User: The target is a T9SS type A sorting domain-containing protein from Hymenobacter.

Target sequence: MQLELTGLKAQGPVKVDVVNTLGQVVLQAKAPVRQGAVAETLDLSSLPTGIYSVRVHAQEGTVVKRLVKE

Starting minibinder: SSYEELFEAVIERVRRGDPELEETFRTIIDHFRANGERRDARRYERLLRELFRAARTDVAAARRALRELVRFLVELGLEPPD

The predicted pose of the binder on its target:
């Protein structure tokens, strides 16, 4: 899965949590921020088909993205 | 681990008003709305209301609502089977 965010103020890597439909964190990663952007490929091969929330914990707040894994 | 342990944890998070869990539920509603699935959104919201109503006073009802939520998502391919 490709994670893309822009407009981030953070200079160092941000925490990324992948959360299933029942609120469990099923994957944790760190993503580098370059010029206010994240462009990172997450390896989701261990996760079953389903819907997930991708939580990106930046200094200015948490960004949540929806993910449907097929 | 078993769904029984997971359901206990979810119910406890509902009881304390865990904002990350509430955001998780919102993400699923937003999925239905973004795809024009209004009937699915309403059904999901109804089951959520039952879960929140029952979480402190009727654990059996809260567990039934959670099981129905999971079954519903499995039927739609949004959650893996049990």
């Amino acid at each position: 899965m490709q994670l893309e965010l822009t407009g981030l103020k953070a200079q160092g890597p941000v925490k990324v949590d992948v959360v299933n439909t029942l609120g469990q964190v099923v994957l944790q990663a760190k993503a580098p921020v370059r010029q206010g952007a994240v462009a990172e490929t997450l390896d989701l091969s261990s996760l079953p088909t389903g819907i997930y929330s991708v939580r990106v914990h930046a200094q200015e707040g948490t960004v949540v993205k929806r993910l449907v894994k097929e | 681990s078993s769904y029984e342990e997971l359901f206990e944890a979810v119910i406890e998070r509902v009881r304390r008003g865990d904002p990350e869990l509430e955001e998780t539920f919102r993400t699923i509603i937003d999925h239905f709305r973004a795809n024009g699935e209004r009937r699915d959104a309403r059904r999901y919201e109804r089951l959520l209301r039952e879960l929140f109503r029952a979480a402190r006073t009727d654990v059996a009802a809260a567990r039934r609502a959670l099981r129905e939520l999971v079954r519903f998502l499995v039927e739609l391919g949004l959650e893996p089977p049990d």

Reply: All the structures and binding outcomes discussed here come from computation, and none is a measurement.

User: What does Arg13Asn/Thr27Val do to the binder?

Reply: It is less likely to bind, by the model. In the parent sequence, Arg13 hydrogen-bonds to the backbone of target Gly23, and Thr27 to target Ser53. Asparagine has less reach and valine lacks a hydroxyl, but the variant has no reliable modelled placement, so the cause stays open.

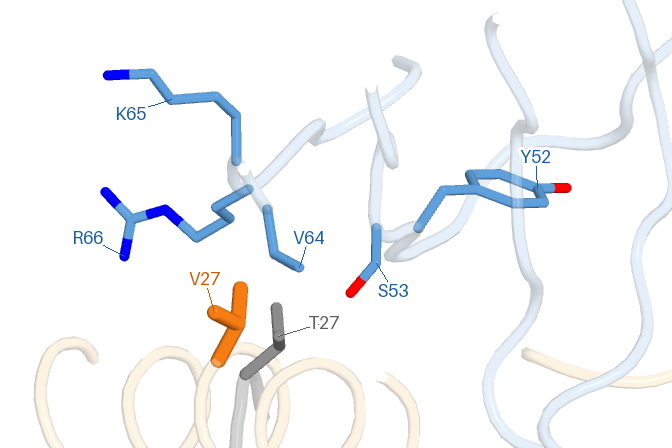
Thr27Val near target Ser53, Val64 and Arg66, with the old side chain gray, the new one orange and target residues blue. Each close-up shows one of several predicted models, with close polar atoms joined by dashes; the text counts only contacts that most of the models share.

User: How about Glu20Asp?

Reply: Predicted binding is weaker. Glu20 rests against target Arg55, and aspartate keeps the charge on a shorter side chain. The model cannot place this variant with confidence, so its contacts offer no explanation.

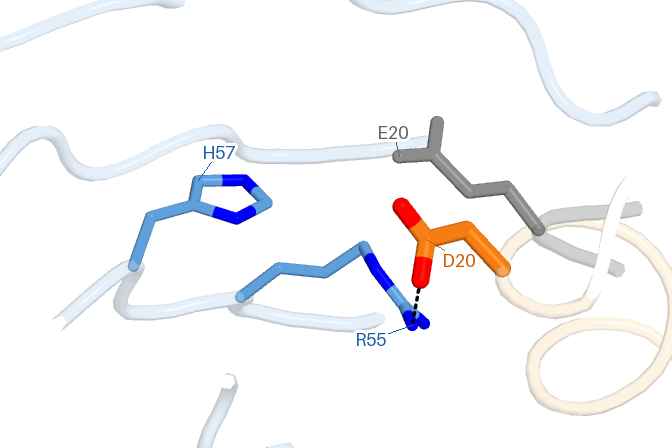
Glu20Asp beside target Arg55 and His57.

User: What happens with Leu6Asn/Glu23Gln?

Reply: The model rates it less likely to bind. Leu6, in the first helix, lies against target Leu22 and Gln24, while Glu23, in the second, meets target Arg55 and Val64. Losing either a hydrophobic side chain or a charge could matter, but the variant's position on the target is too uncertain to tell.

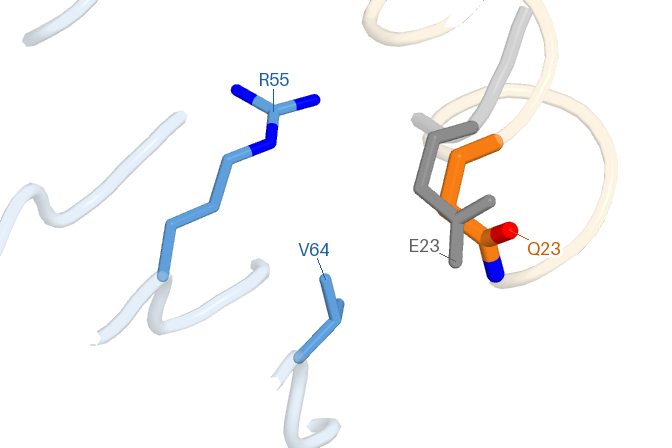
Glu23Gln with target Arg55 and Val64.

User: And Glu79Leu, in the binder's C-terminal loop?

Reply: This variant is predicted to bind more tightly. Glutamate's hydrogen bond to target Thr21 gives way to leucine resting against target Asn20 and Leu22. Binder Tyr3 also reaches Leu22, while binder Leu6 and Leu73 lose contact with Leu22 and Thr21, respectively. A hydrophobic side chain probably suits this partly nonpolar loop better than a charge does. The change enters the parent sequence.

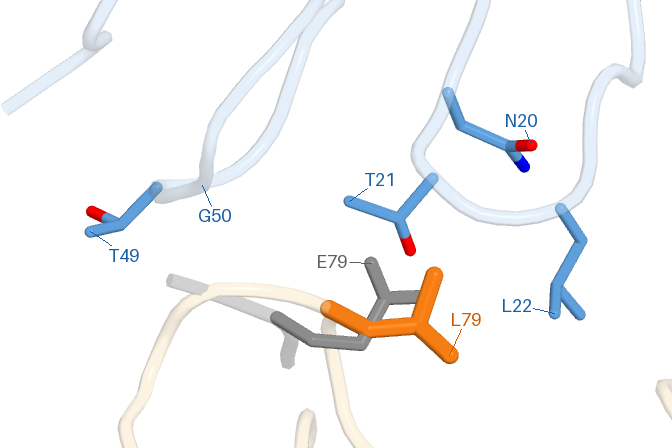
Glu79Leu next to target Asn20, Thr21 and Leu22.

User: Does Glu8Asp matter?

Reply: Predicted binding is essentially unchanged. Neither side chain makes lasting contact with the target, and the charge is the same. Glu8 stays.

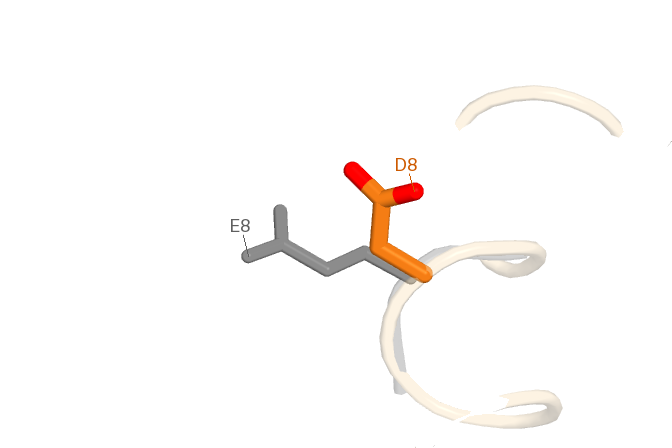
Glu8Asp, with no target residue near enough to draw.

User: What about Tyr3Arg/Leu21Ala?

Reply: It is much less likely to bind, by the model. Tyr3 covers target Leu22 and binder Leu21 grazes that same loop, but neither replacement holds a contact. Binder Leu78 also loses its backbone hydrogen bond to target Ile51. Removing hydrophobic bulk may loosen the whole fit, despite a new salt bridge from binder Glu20 to target Arg55.

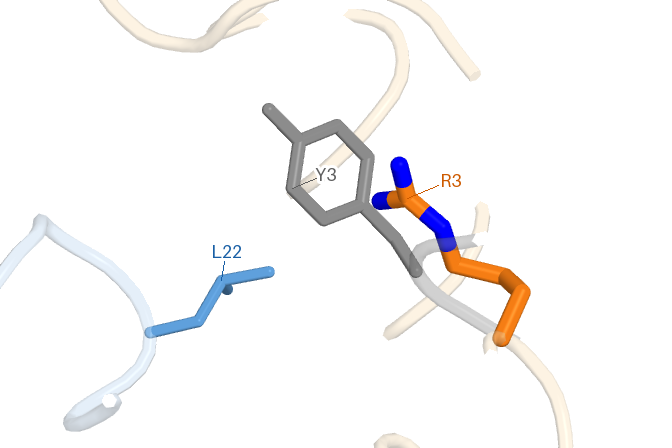
Tyr3Arg beside target Leu22.

User: How does Glu20Asp/Leu78Tyr fare?

Reply: The prediction is about level with the parent sequence, which stands. Asp20 forms a salt bridge with target Arg55, and Tyr78 keeps leucine's packing and backbone hydrogen bond with target Ile51. The new charge pair brings no evident net benefit.

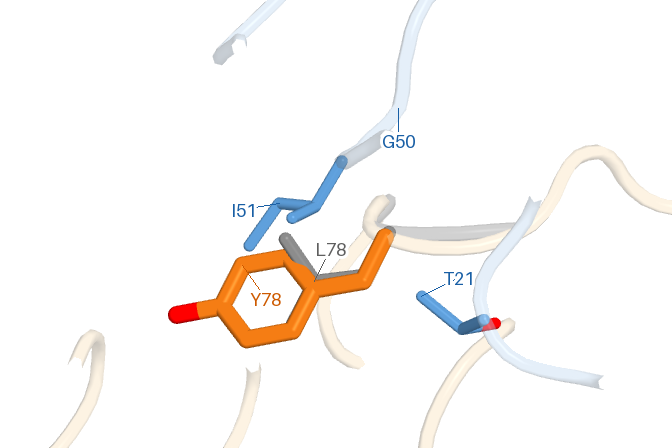
Leu78Tyr near target Thr21, Gly50 and Ile51.

User: And Glu23Thr/Leu79Met?

Reply: It is about as likely to bind, by the model, and is not carried forward. Thr23 keeps target Val64 but lets go of Arg55, and Met79 keeps target Leu22 but not Asn20. The hydrophobic contacts survive, which may be enough, and binder Ile28 adds one with target Ile51.

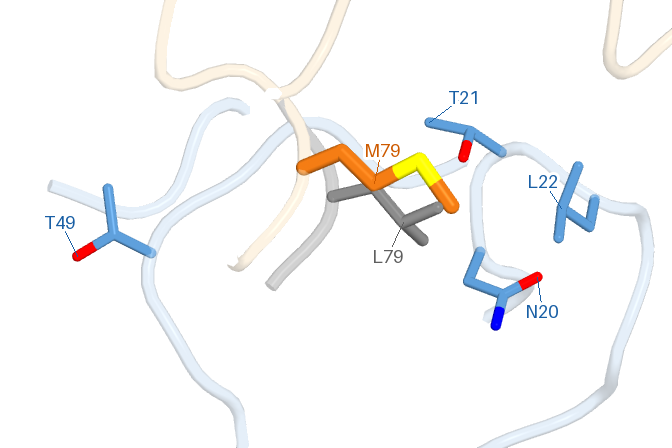
Leu79Met with target Asn20, Thr21 and Leu22.

User: What comes of Leu21Met/Leu79Asn?

Reply: Binding is predicted to be far weaker. Met21 settles against target Leu22, but Asn79 leaves that residue to hydrogen-bond with target Tyr52 and the Ile51 backbone. Binder Tyr3 loses Leu22 too, and binder Arg13 comes near the like charge of target Arg55. A polar residue at 79 probably fits poorly, as the glutamate result suggests, though Met21 may share the blame.

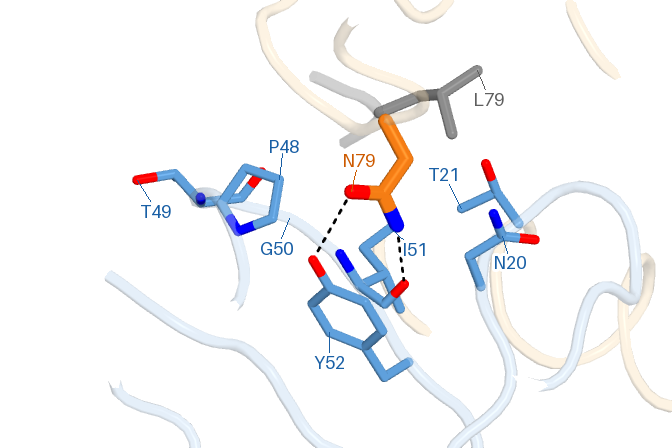
Leu79Asn among target Thr21, Ile51 and Tyr52.

User: What does Leu6Ala/Glu23Gln give?

Reply: By the model, binding becomes less likely. Ala6 only brushes target Gln24, where leucine fits snugly, and Gln23 keeps target Arg55 but loses Val64. Binder Leu78 also swaps its backbone hydrogen bond with target Ile51 for one with Thr21. Both variants containing Gln23 also replace Leu6, so the two effects cannot be separated.

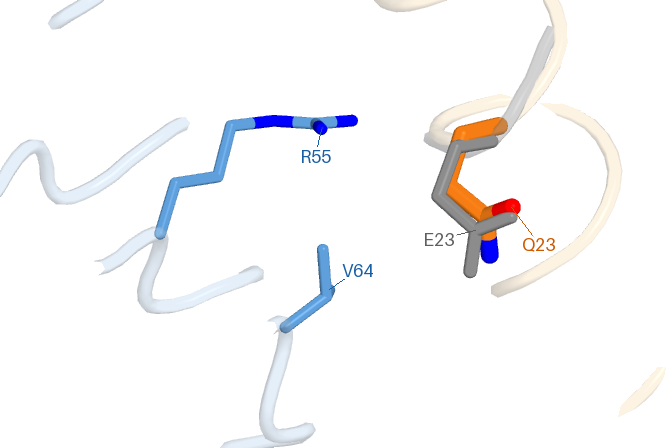
Glu23Gln alongside target Arg55 and Val64.

User: How about Val10Thr/Ile28Asn?

Reply: The model predicts weaker binding. Position 10 trades a faint contact with target Leu22 for one with Gln24. Asn28 hydrogen-bonds to the backbone of target Thr21 in place of isoleucine's packing, while binder Glu23 loses target Val64 and binder Thr27 loses its bond to target Ser53. The added polarity may unsettle the second helix.

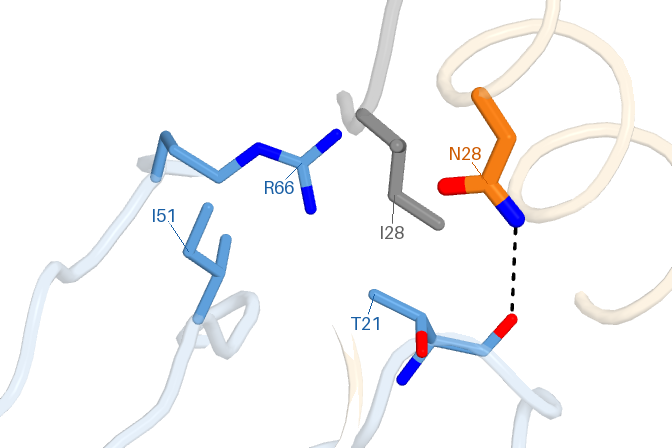
Ile28Asn near target Thr21, Ile51 and Arg66.

User: And Ala34Asp/Pro80Ala?

Reply: This one is more likely to bind, by the model. Ala34 scarcely reaches target Arg66, whereas Asp34 forms a salt bridge with it. Ala80 sits against target Pro48 just as proline does. The charge pair is the plausible cause, although neither change is tested alone. Both join the parent sequence.

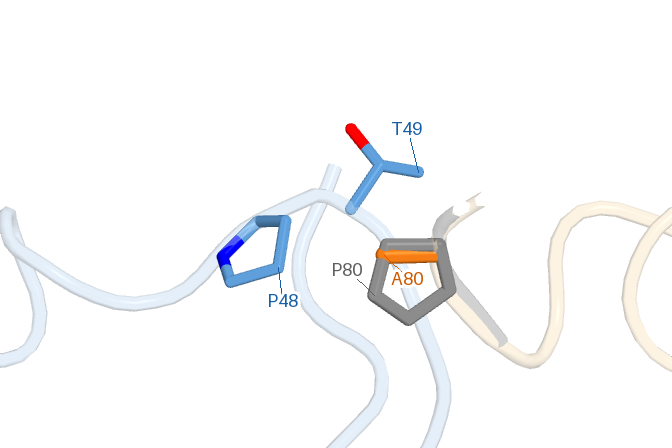
Pro80Ala next to target Pro48 and Thr49.

User: What is the effect of Leu21Ile?

Reply: There is little difference in predicted binding. Like leucine, isoleucine only skims target Leu22 and Gly23, so a similar hydrophobic side chain appears to serve equally well. The binder keeps Leu21.

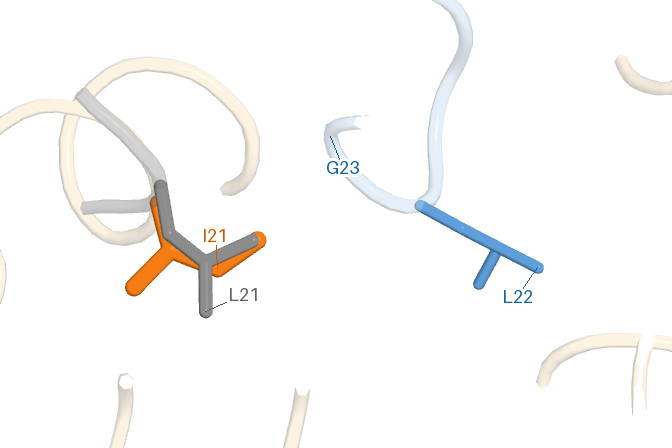
Leu21Ile beside target Leu22 and Gly23.

User: What does Glu20Asp do in the current parent sequence?

Reply: Here it leaves predicted binding about the same and is not kept. Both residues lie against target Arg55 and share a hydrogen bond with it that involves backbone. The contacts do not explain why the same change hurts the starting design.

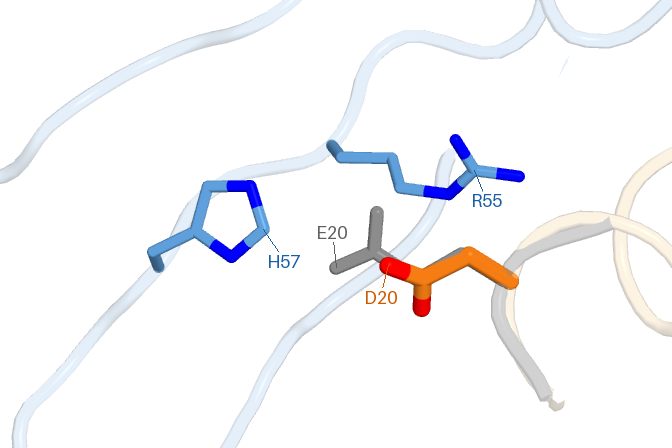
Glu20Asp with target Arg55 and His57.

User: And Leu78Ala?

Reply: The model finds it about as likely to bind, so Leu78 stays. Alanine still touches target Ile51 and keeps the backbone-to-backbone hydrogen bond. Together with the tyrosine result, this suggests the main chain matters more here than side-chain size.

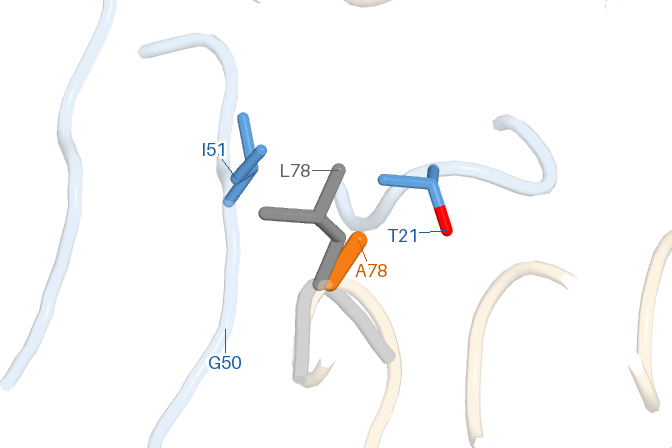
Leu78Ala near target Thr21, Gly50 and Ile51.

User: What happens with Glu20Ser/Asp34Lys?

Reply: It is predicted to bind much more weakly. Ser20 retains the hydrogen bond to target Arg55 but no longer nestles against it. Lys34 replaces the salt bridge to target Arg66 with a nearby positive charge, and binder Asp30 loses its hydrogen bond to that residue. Repulsion is a likely cause, though the loss of Glu20 may contribute.

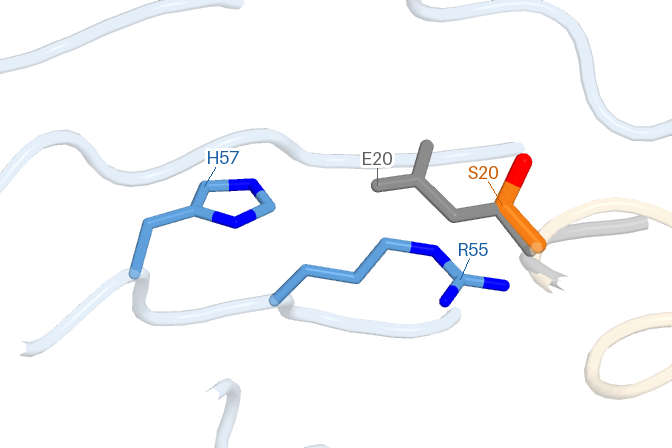
Glu20Ser beside target Arg55 and His57.

User: How does Thr27Val/Leu78Ala do?

Reply: Tighter binding is predicted, and both changes enter the parent sequence. Val27 gives up the hydrogen bond to target Ser53 but still leans on Arg66. Ala78 keeps its hold on target Ile51, which binder Ile28 now reaches too. Since Leu78Ala alone is neutral, valine probably drives the gain, perhaps by fitting arginine's nonpolar stem better. Its earlier poor showing comes with Arg13Asn and a different parent sequence.

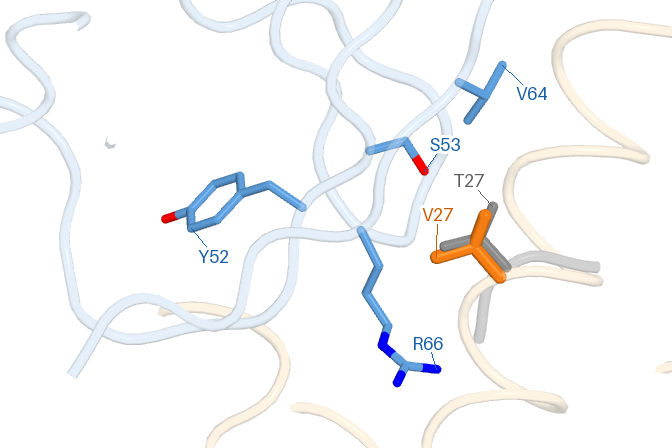
Thr27Val near target Ser53, Val64 and Arg66.

User: What about Thr24Val/Ile28Thr?

Reply: Predicted binding hardly moves, and neither change is kept. Val24 extends threonine's contact with target Thr21 to Val19 and Gly23, while Thr28 loses target Ile51 and only grazes Thr21. A gain and a loss in packing may cancel.

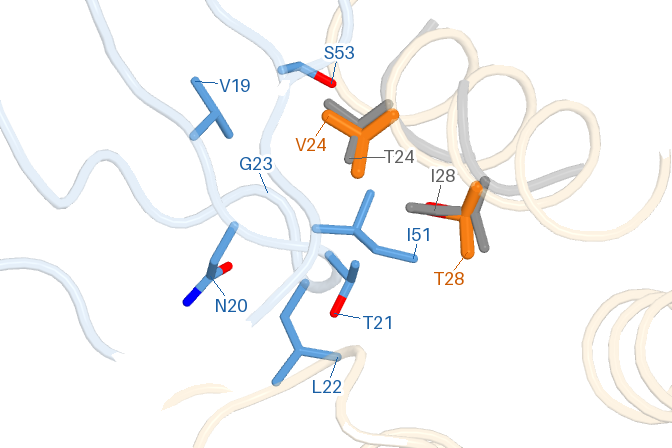
Thr24Val and Ile28Thr around target Val19, Thr21, Gly23 and Ile51.

User: Which design comes out best, and what does this target want?

Reply: The best carries Thr27Val/Ala34Asp/Leu78Ala/Glu79Leu/Pro80Ala. By the model, it is far more likely to bind than the starting design, and its interface is predicted with confidence.

Final sequence: SSYEELFEAVIERVRRGDPELEETFRVIIDHFRDNGERRDARRYERLLRELFRAARTDVAAARRALRELVRFLVELGALAPD

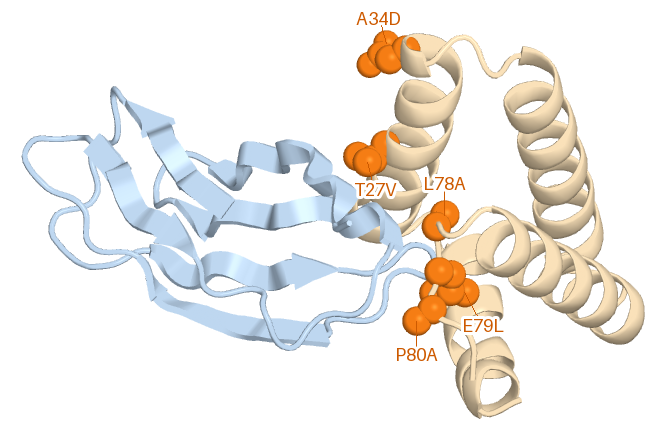
The final complex, with the target pale blue, the binder pale orange and side chains that differ from the start as orange spheres.

The predictions favor hydrophobic cover for target Leu22, supplied by binder Tyr3, Val70 and Leu79, with methionine apparently tolerated at 79. Nearby, binder Leu6 meets target Gln24 and binder Arg13 bonds to the target's Gly23 backbone. Along the target's strands, the model favors an acid at binder position 34 facing Arg66 and valine at 27, with binder Ile28 and His31 against Ile51. Binder position 78 accepts small or large side chains while its backbone pairs with Ile51. Binder Glu20 rests on target Arg55, where an added salt bridge shows no clear benefit.

The predictions argue against glutamate at binder position 79. From paired changes, and so less firmly, they also disfavor asparagine at 79 or 28, a positive charge at 34, and giving up Tyr3, Leu6 or Arg13.